Scientist: The target is a response regulator from Deinococcus, possibly just one domain of it: MAVDQWGEARIPLIRQVLIVEDSAADTLLLEMAFAEQAPDVEVHSVIDGTTAVARCLSSDPPQLVVLDMHLPGEAGWDVLASLRRNVGASLQVVCWSSHAHPDEVQAVLDQGALAYLEKPLGLTGFADLVDTILTL

The starting nanobody, numbered sequentially along its chain, is: EVQLVESGGGLVQTGGSLRLSCTASGSPIKRYKIGWYRQVPGTQYELVAGIDGLGTTKYEDSVKGRFTISRDNAKNTLYLQMNSLKPEDTGMYYCAGRRIIEEEYSWGQGTQVTVSS

Structure prediction before any mutation:
């Protein structure tokens, strides 16, 4: 395993991002922000955990998943656990939600998520969110 | 692509202070996981201090409490305040950073810090 100059496991180069989000509005705003801030990154979206796992196991998998913690009918940490079980630790996951509880944040970081971020309230916040993700 | 230029190095006596600056051009510095690295002759590069986009800092154990990293986004500049300098802090100091969508770090040319007894 390559170790970066910070003495930590090196995060793989991100060429493809998968958004797991049931809100069409949030998906569009995040896609637009990625197109603006990182135009060379391929961005795809799915609306549920089962499809997310299938996409990550495909012949052209993403290196980064942005996972909504509050999908209809399934808890985000269950989806994260499924991704870890089926895909493995090399997949990088950023969790996001409209509001976060401190216990929920700690739980996903303990499961190896890169970060837990709050969804922005306005359009300019999505550009800042993507900039933050790119620095992780 | 970002270009990084360091300044502020020099000769200082033990116990002295220096402030290093790293000015970025071509891209906003806030978009980078960025830090200061040093090379002591005959050794590998080592991280001295770093800061990410969330503002999280990391310091090498030997400099904790003596060095402070900071970032001024308006001036597109990264700083390293170096206090209580010791001869073992002598080395070439580099500013370097990357984003997770970049395979390689962008490095500056370095600035020499020499701490005399």
């Amino acid at each position: 395993m390559a170790v970066d100059q910070w003495g930590e496991a090196r995060i793989p180069l991100i060429r493809q991002v998968l958004i797991v989000e049931d809100s069409a509005a949030d998906t569009l705003l995040l896609e637009m922000a990625f197109a603006e801030q990182a135009p060379d990154v391929e961005v795809h979206s799915v609306i549920d955990g089962t499809t997310a796992v299938a996409r990550c196991l495909s012949s052209d998998p993403p290196q980064l998943v942005v996972l909504d913690m509050h999908l209809p009918g399934e808890a985000g940490w269950d989806v994260l656990a499924s991704l870890r079980r089926n895909v493995g630790a090399s997949l990088q996951v950023v969790c996001w939600s409209s509001h976060a509880h401190p216990d929920e944040v700690q739980a996903v970081l303990d499961q190896g998520a890169l970060a837990y971020l709050e969804k922005p309230l306005g359009l300019t916040g999505f550009a800042d969110l993507v900039d933050t993700i790119l620095t992780l | 692509e970002v270009q990084l230029v360091e300044s502020g190095g020099g000769l200082v006596q033990t116990g002295g202070s220096l402030r290093l600056s790293c000015t970025a051009s071509g891209s906003p510095i806030k978009r980078y996981k960025i830090g200061w690295y040093r090379q002591v002759p005959g050794t590998q590069y080592e991280l001295v201090a770093g800061i990410d986009g969330l503002g999280t800092t990391k310091y090498e154990d030997s400099v904790k409490g003596r060095f402070t990293i900071s970032r001024d986004n308006a001036k597109n500049t990264l700083y390293l305040q170096m206090n209580s300098l010791k001869p073992e802090d002598t080395g070439m100091y580099y500013c370097a950073g990357r984003r997770i969508i970049e395979e390689e770090y962008s490095w500056g040319q370095g600035t020499q810090v020499t701490v005399s007894s």

Colleague: All structures and effects of swaps here are computed from structure predictions rather than measured.

Scientist: What does I101→Y do in the binder's CDR3?

Colleague: The starting design has no reliable pose, so I101 has no assignable contacts. The variant ranks lower. It also lacks a dependable pose, leaving the loss unexplained, and we keep the start.

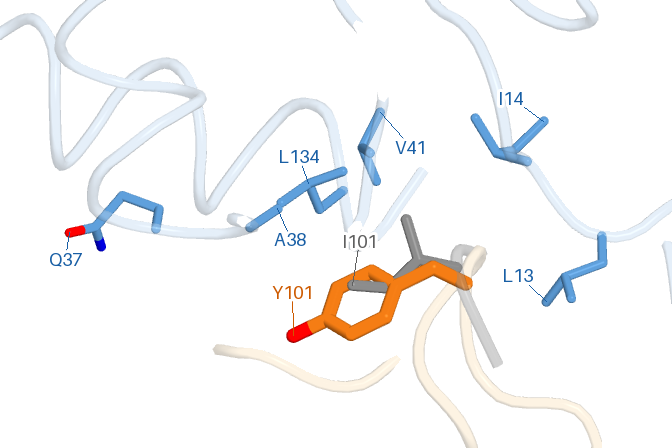
I101→Y near target L13, I14 and L134, with the old side chain gray, the new one orange and target residues blue. Dashes in these pictures mark polar contacts in a single prediction; the text counts only contacts that most of the models share.

Scientist: And K58→E, a charge reversal in CDR2?

Colleague: K58's partners are equally uncertain. This variant also scores below the start, which stays. No trustworthy pose emerges to show why.

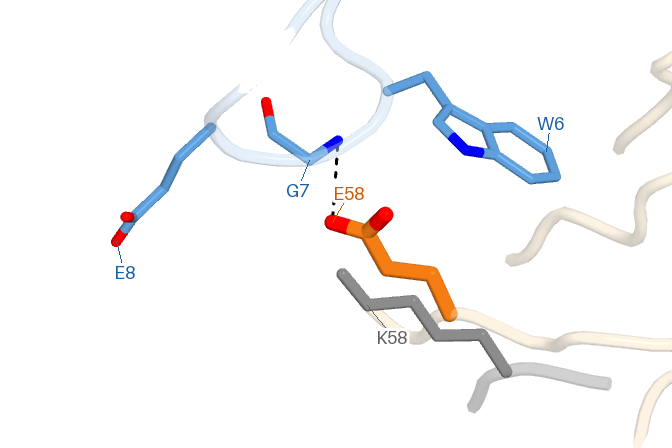
K58→E near target W6, G7 and E8.

Scientist: How about K33→R + I100→L, in CDR1 and CDR3?

Colleague: Neither old residue has defined contacts. The pair is predicted to stabilize the complex and becomes the current lead. R33 forms a salt bridge with target D4 and packs against W6 and T135. L100 nestles against target I14, L134 and L136, making backbone-to-backbone hydrogen bonds with the first two. Leucine may fit that hydrophobic patch better, but this variant can't separate the swaps.

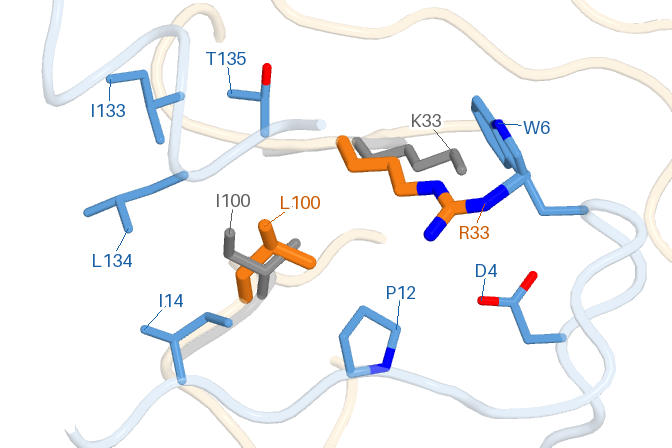
K33→R + I100→L near target D4, W6, I14, L134 and T135.

Scientist: What about I101→T?

Colleague: Binder I101 packs against target A38, V41 and L134, and its backbone hydrogen-bonds to R15. The variant ranks about level, so the current lead stands. Threonine keeps only the L134 contact, while binder R99 gains a salt bridge with target D131, perhaps offsetting the lost packing.

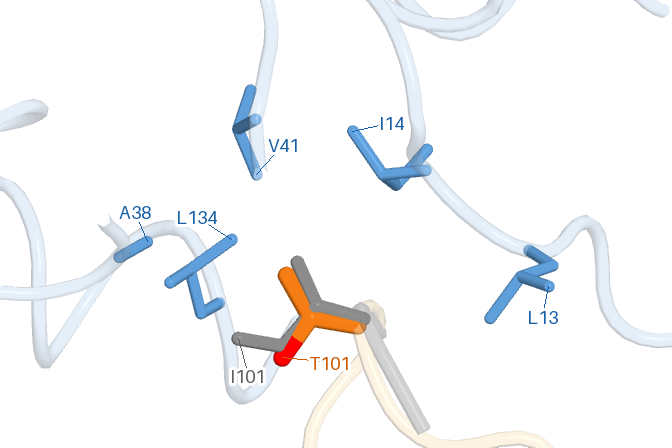
I101→T near target A38, V41 and L134.

Scientist: Suppose CDR2 takes G50→S + G53→V?

Colleague: G50 grazes target W6, and G53's backbone hydrogen-bonds to target T135. The result is a large predicted loss, with no reliable pose. Glycine allows tight approaches and unusual backbone angles, which either added side chain might prevent.

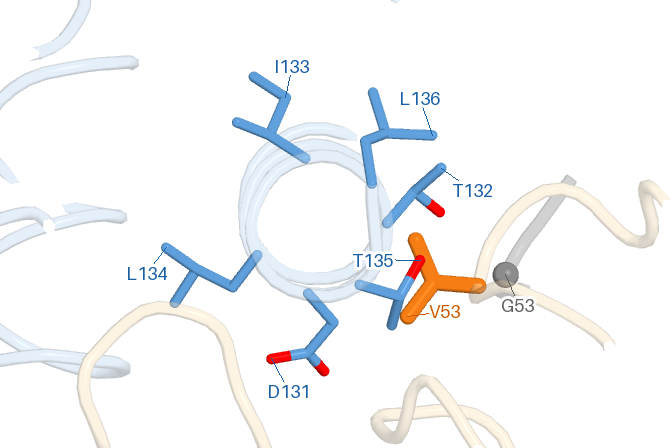
G53→V, overlaid on the earlier pose, near target T132, T135 and L136.

Scientist: And Y32→W + R99→S?

Colleague: Binder Y32 brushes target T135, and R99 lightly touches target Q37 and L134. This is a much poorer predicted binder, without a dependable pose. Such light contacts don't explain the drop, and either swap could be responsible.

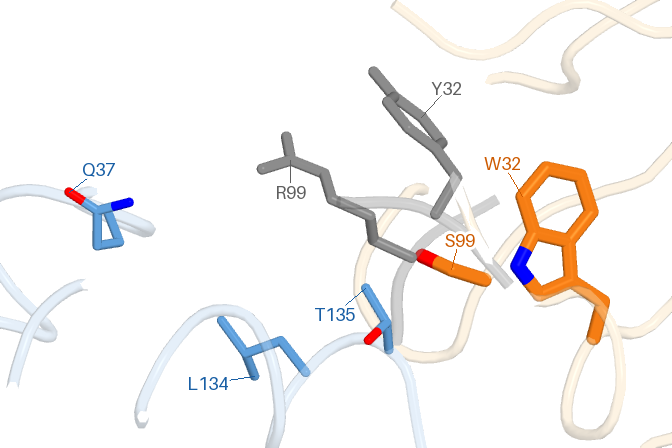
Y32→W + R99→S near target Q37, L134 and T135.

Scientist: What happens with D52→N in CDR2?

Colleague: D52 rests against target T135. The variant scores above the current lead and replaces it. Asparagine keeps that contact, while binder R33 and Y105 lose theirs with target D4. The contacts don't explain the gain, though removing a negative charge may help beside the target's acidic residues.

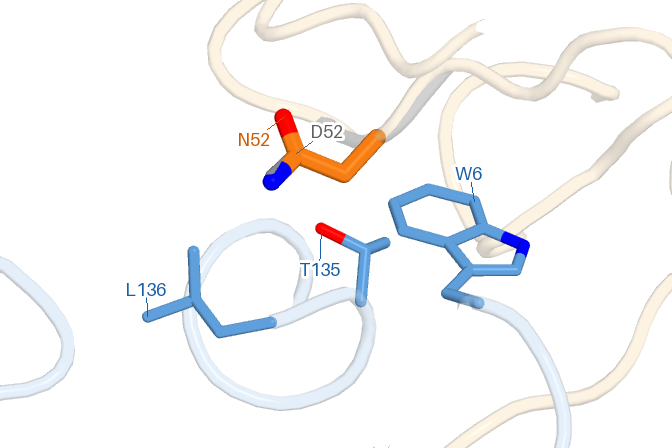
D52→N near target W6, T135 and L136.

Scientist: What about R31→S + I101→T, in CDR1 and CDR3?

Colleague: R31 packs and forms a salt bridge with target D131, while I101 lies against target A38, V41 and L134. The pair is predicted to destabilize the complex, so we drop it. S31 only skims D131 and T135, and T101 loses A38. Binder R99 picks up a salt bridge with D131, but N52 leaves target T135. Since I101→T was neutral earlier, I suspect serine is too short to replace arginine.

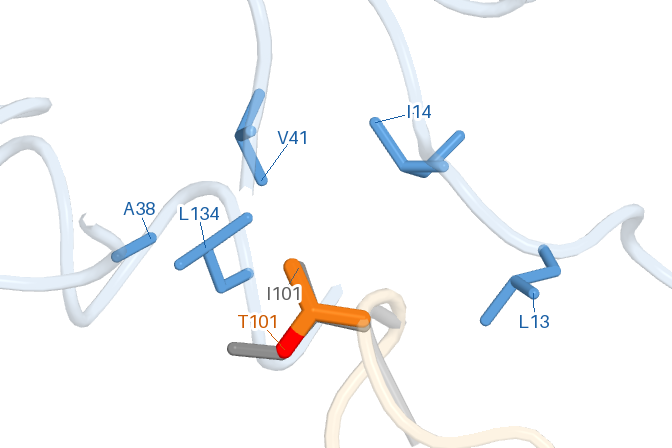
I101→T near target L13, A38, V41 and L134.

Scientist: And R31→Q + I101→T?

Colleague: We start from the same contacts, R31 on target D131 and I101 on A38, V41 and L134. This variant ranks far higher and becomes the current lead. Q31 hydrogen-bonds to target D131 and the backbone of Q37, and packs against D131 and L134. Binder K30 shifts its salt bridge from target D128 to D131, and T101 packs against V41. Only position 31 differs from the previous variant, so glutamine's reach and hydrogen-bonding amide probably make the difference.

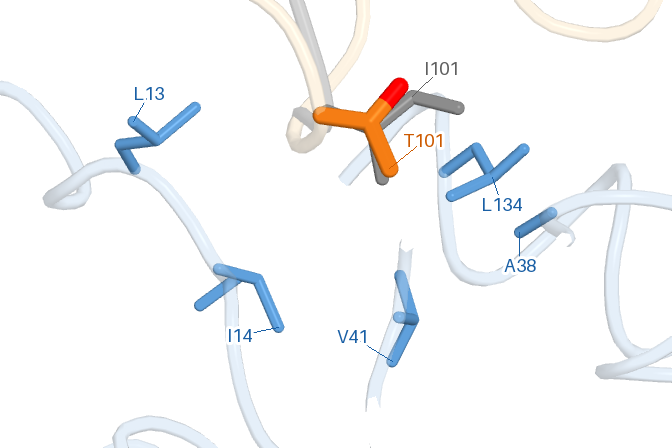
I101→T near target I14, A38, V41 and L134.

Scientist: Does R99→K in CDR3 change anything?

Colleague: R99 now packs against target L134. The swap brings a large predicted loss. Lysine only brushes L134 and, despite some new contacts elsewhere, binder K30 loses target D131 while Q31 loses its bond to target Q37. Positive charge alone seems insufficient; arginine's broad, flat tip may help position both loops.

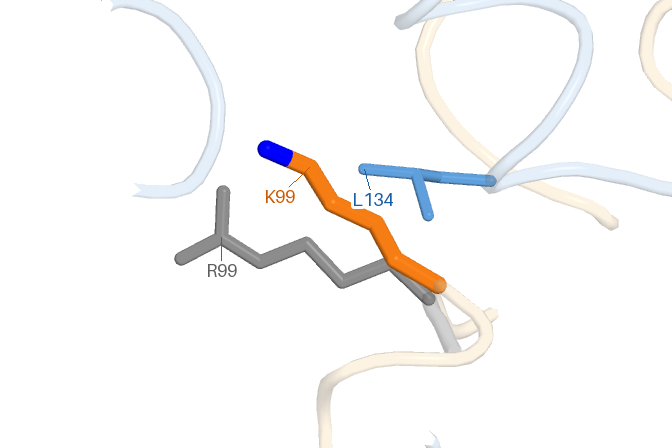
R99→K near target L134.

Scientist: How does G53→L fare?

Colleague: Binder G53 hydrogen-bonds through its backbone to target T135. The variant scores far below the current lead and has no credible pose. As with the earlier variant carrying valine here, a bulky side chain may crowd the target helix or distort CDR2.

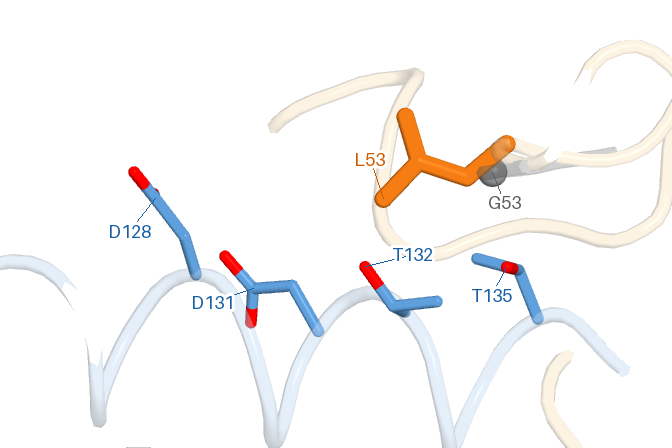
G53→L near target D131, T132 and T135.

Scientist: And Y32→F, removing a hydroxyl in CDR1?

Colleague: Y32 makes only glancing contact with target T135. The swap is predicted to destabilize the complex sharply. Phenylalanine touches T135 just as lightly, but binder K30 loses target D131 and Q31 loses its bond to target Q37. New contacts with target T135 and L136 don't compensate. The hydroxyl may support CDR1's shape, which would also fit the earlier loss involving tryptophan.

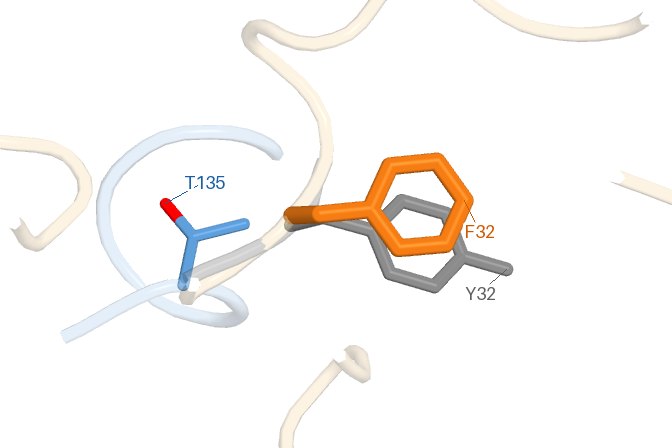
Y32→F near target T135.

Scientist: What about R33→K, restoring the starting residue?

Colleague: R33 now forms salt bridges with target D4 and E8 and packs against W6 and T135. Lysine gives a better predicted binder, which becomes the current lead. It keeps all those contacts, so they don't explain the gain. The result does suggest that I100→L drove the improvement when it came paired with K33→R.

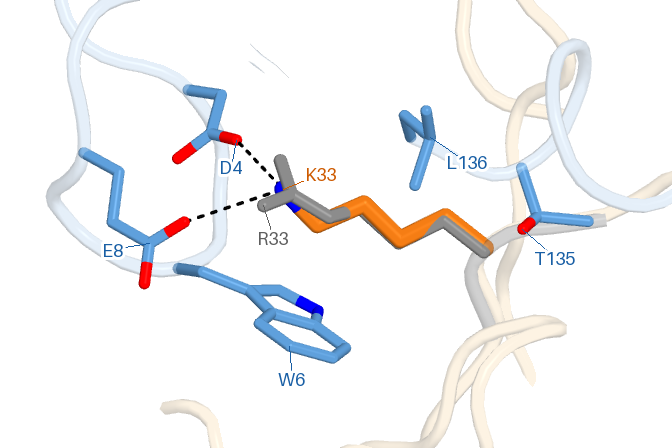
R33→K near target D4, W6, E8 and T135.

Scientist: And R99→E?

Colleague: Binder R99 still leans on target L134. The variant ranks much lower, with no reliable pose. Glutamate might be repelled by target D131, but lysine also fared poorly, so losing arginine's shape probably matters too.

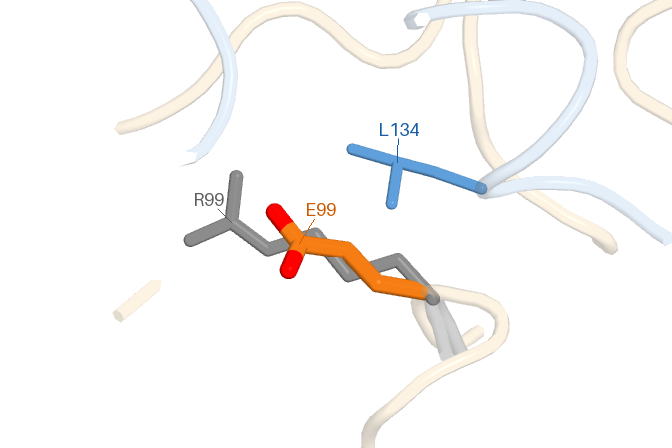
R99→E, overlaid on the earlier pose, near target L134.

Scientist: What does Q31→Y do?

Colleague: Q31 hydrogen-bonds to target D131 and Q37 and packs against D131 and L134. The predicted loss is large. Tyrosine keeps only the packing on D131. Binder K30 loses D131 and K33 loses target E8, although R99 gains a salt bridge with D131. A rigid ring apparently can't reproduce glutamine's hydrogen bonds.

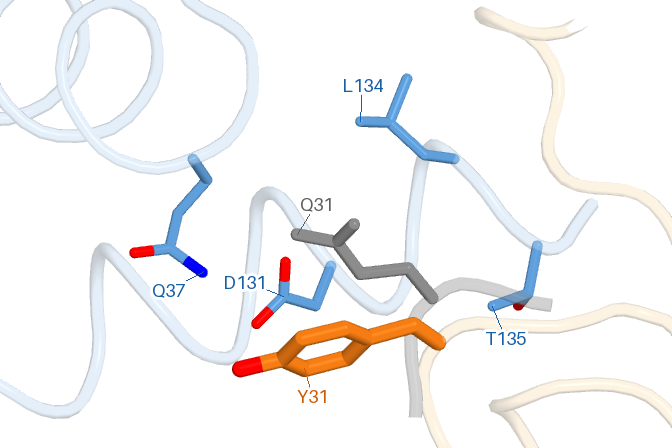
Q31→Y near target Q37, D131 and L134.

Scientist: How about R99→L + E103→Y, both in CDR3?

Colleague: R99 packs against target L134, and E103 holds target R10 through a salt bridge and a backbone hydrogen bond. This is a far poorer predicted binder, with no dependable pose. Tyrosine can't form that salt bridge, but every other replacement of R99 also came with a large loss, so I can't apportion the blame.

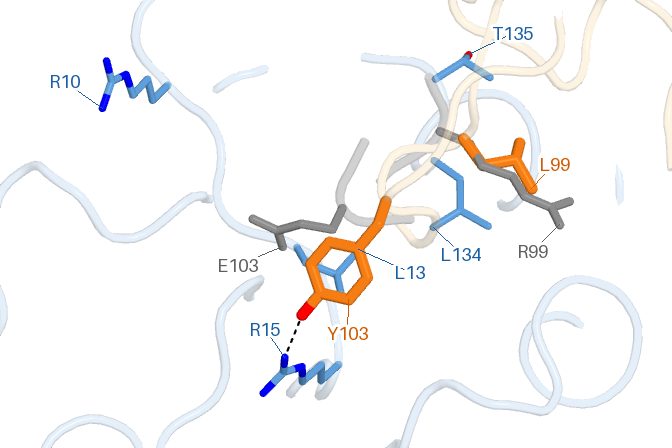
R99→L + E103→Y near target R10, L13 and L134.

Scientist: And K33→M + T101→F?

Colleague: Binder K33 pairs with target D4 and E8 and packs against W6 and T135. T101 skims target L13, I14, A38, V41 and L134. The variant scores far below the current lead, and its pose is unreliable. Methionine gives up both salt bridges, and phenylalanine may be too bulky, as tyrosine perhaps was at 101. Either could account for it.

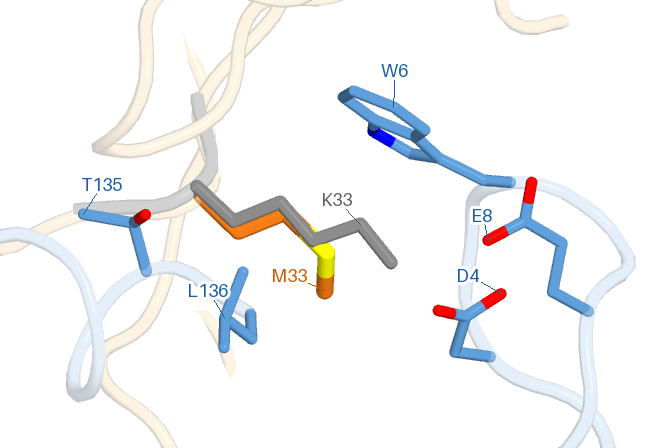
K33→M, overlaid on the earlier pose, near target D4, W6, E8 and T135.

Scientist: What about Y105→W in CDR3?

Colleague: Y105 lies against target Q5. The ranking is essentially unchanged, so the current lead stays. The larger ring also reaches target D4, while binder framework residue Y37 trades its hydrogen bond with target W6 for one with Q5's backbone. That looks like an even exchange.

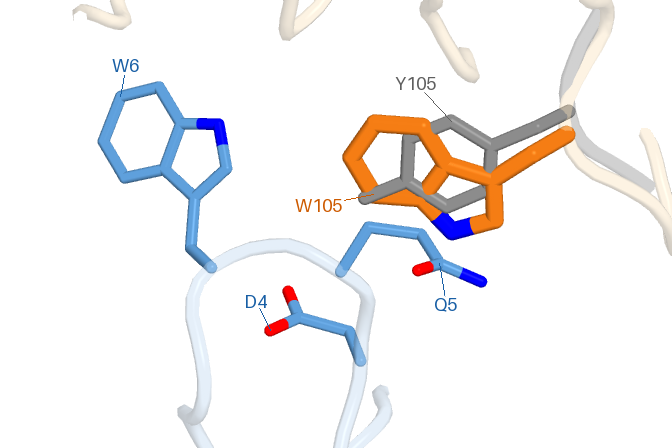
Y105→W near target D4, Q5 and W6.

Scientist: Which design comes out best overall?

Colleague: The one carrying R31→Q + D52→N + I100→L + I101→T. It ranks far above the start and has a confident predicted interface: EVQLVESGGGLVQTGGSLRLSCTASGSPIKQYKIGWYRQVPGTQYELVAGINGLGTTKYEDSVKGRFTISRDNAKNTLYLQMNSLKPEDTGMYYCAGRRLTEEEYSWGQGTQVTVSS

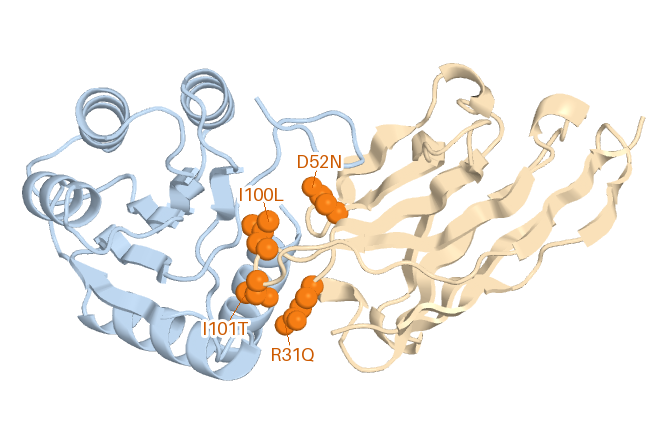
The whole final complex, with the target pale blue, the binder pale orange and side chains that differ from the start as orange spheres.

Scientist: So what does this target want from a binder?

Colleague: The predictions favor leucine at binder position 100, packed among target I11, I14, L134 and L136 and secured by backbone hydrogen bonds. They favor glutamine at 31, bridging target Q37 and D131, with K30 alongside. Position 33 suits a positive side chain facing target D4 and E8, preferably lysine, and 52 suits neutral asparagine over aspartate.

Binder E103 pairs with target R10, while Y37, L47 and K58 surround target W6, and L54 packs against target T132 and L136. None of these was tested alone in a reliably posed design. Position 105 accepts tyrosine or tryptophan, and 101 tolerates threonine or isoleucine.

The predictions argue against bulk at binder G53, serine or tyrosine at 31, an acid at 58 and probably aromatic rings at 101. They also favor leaving Y32 and R99 alone: both make modest contact with the target, yet even conservative swaps there bring large predicted losses.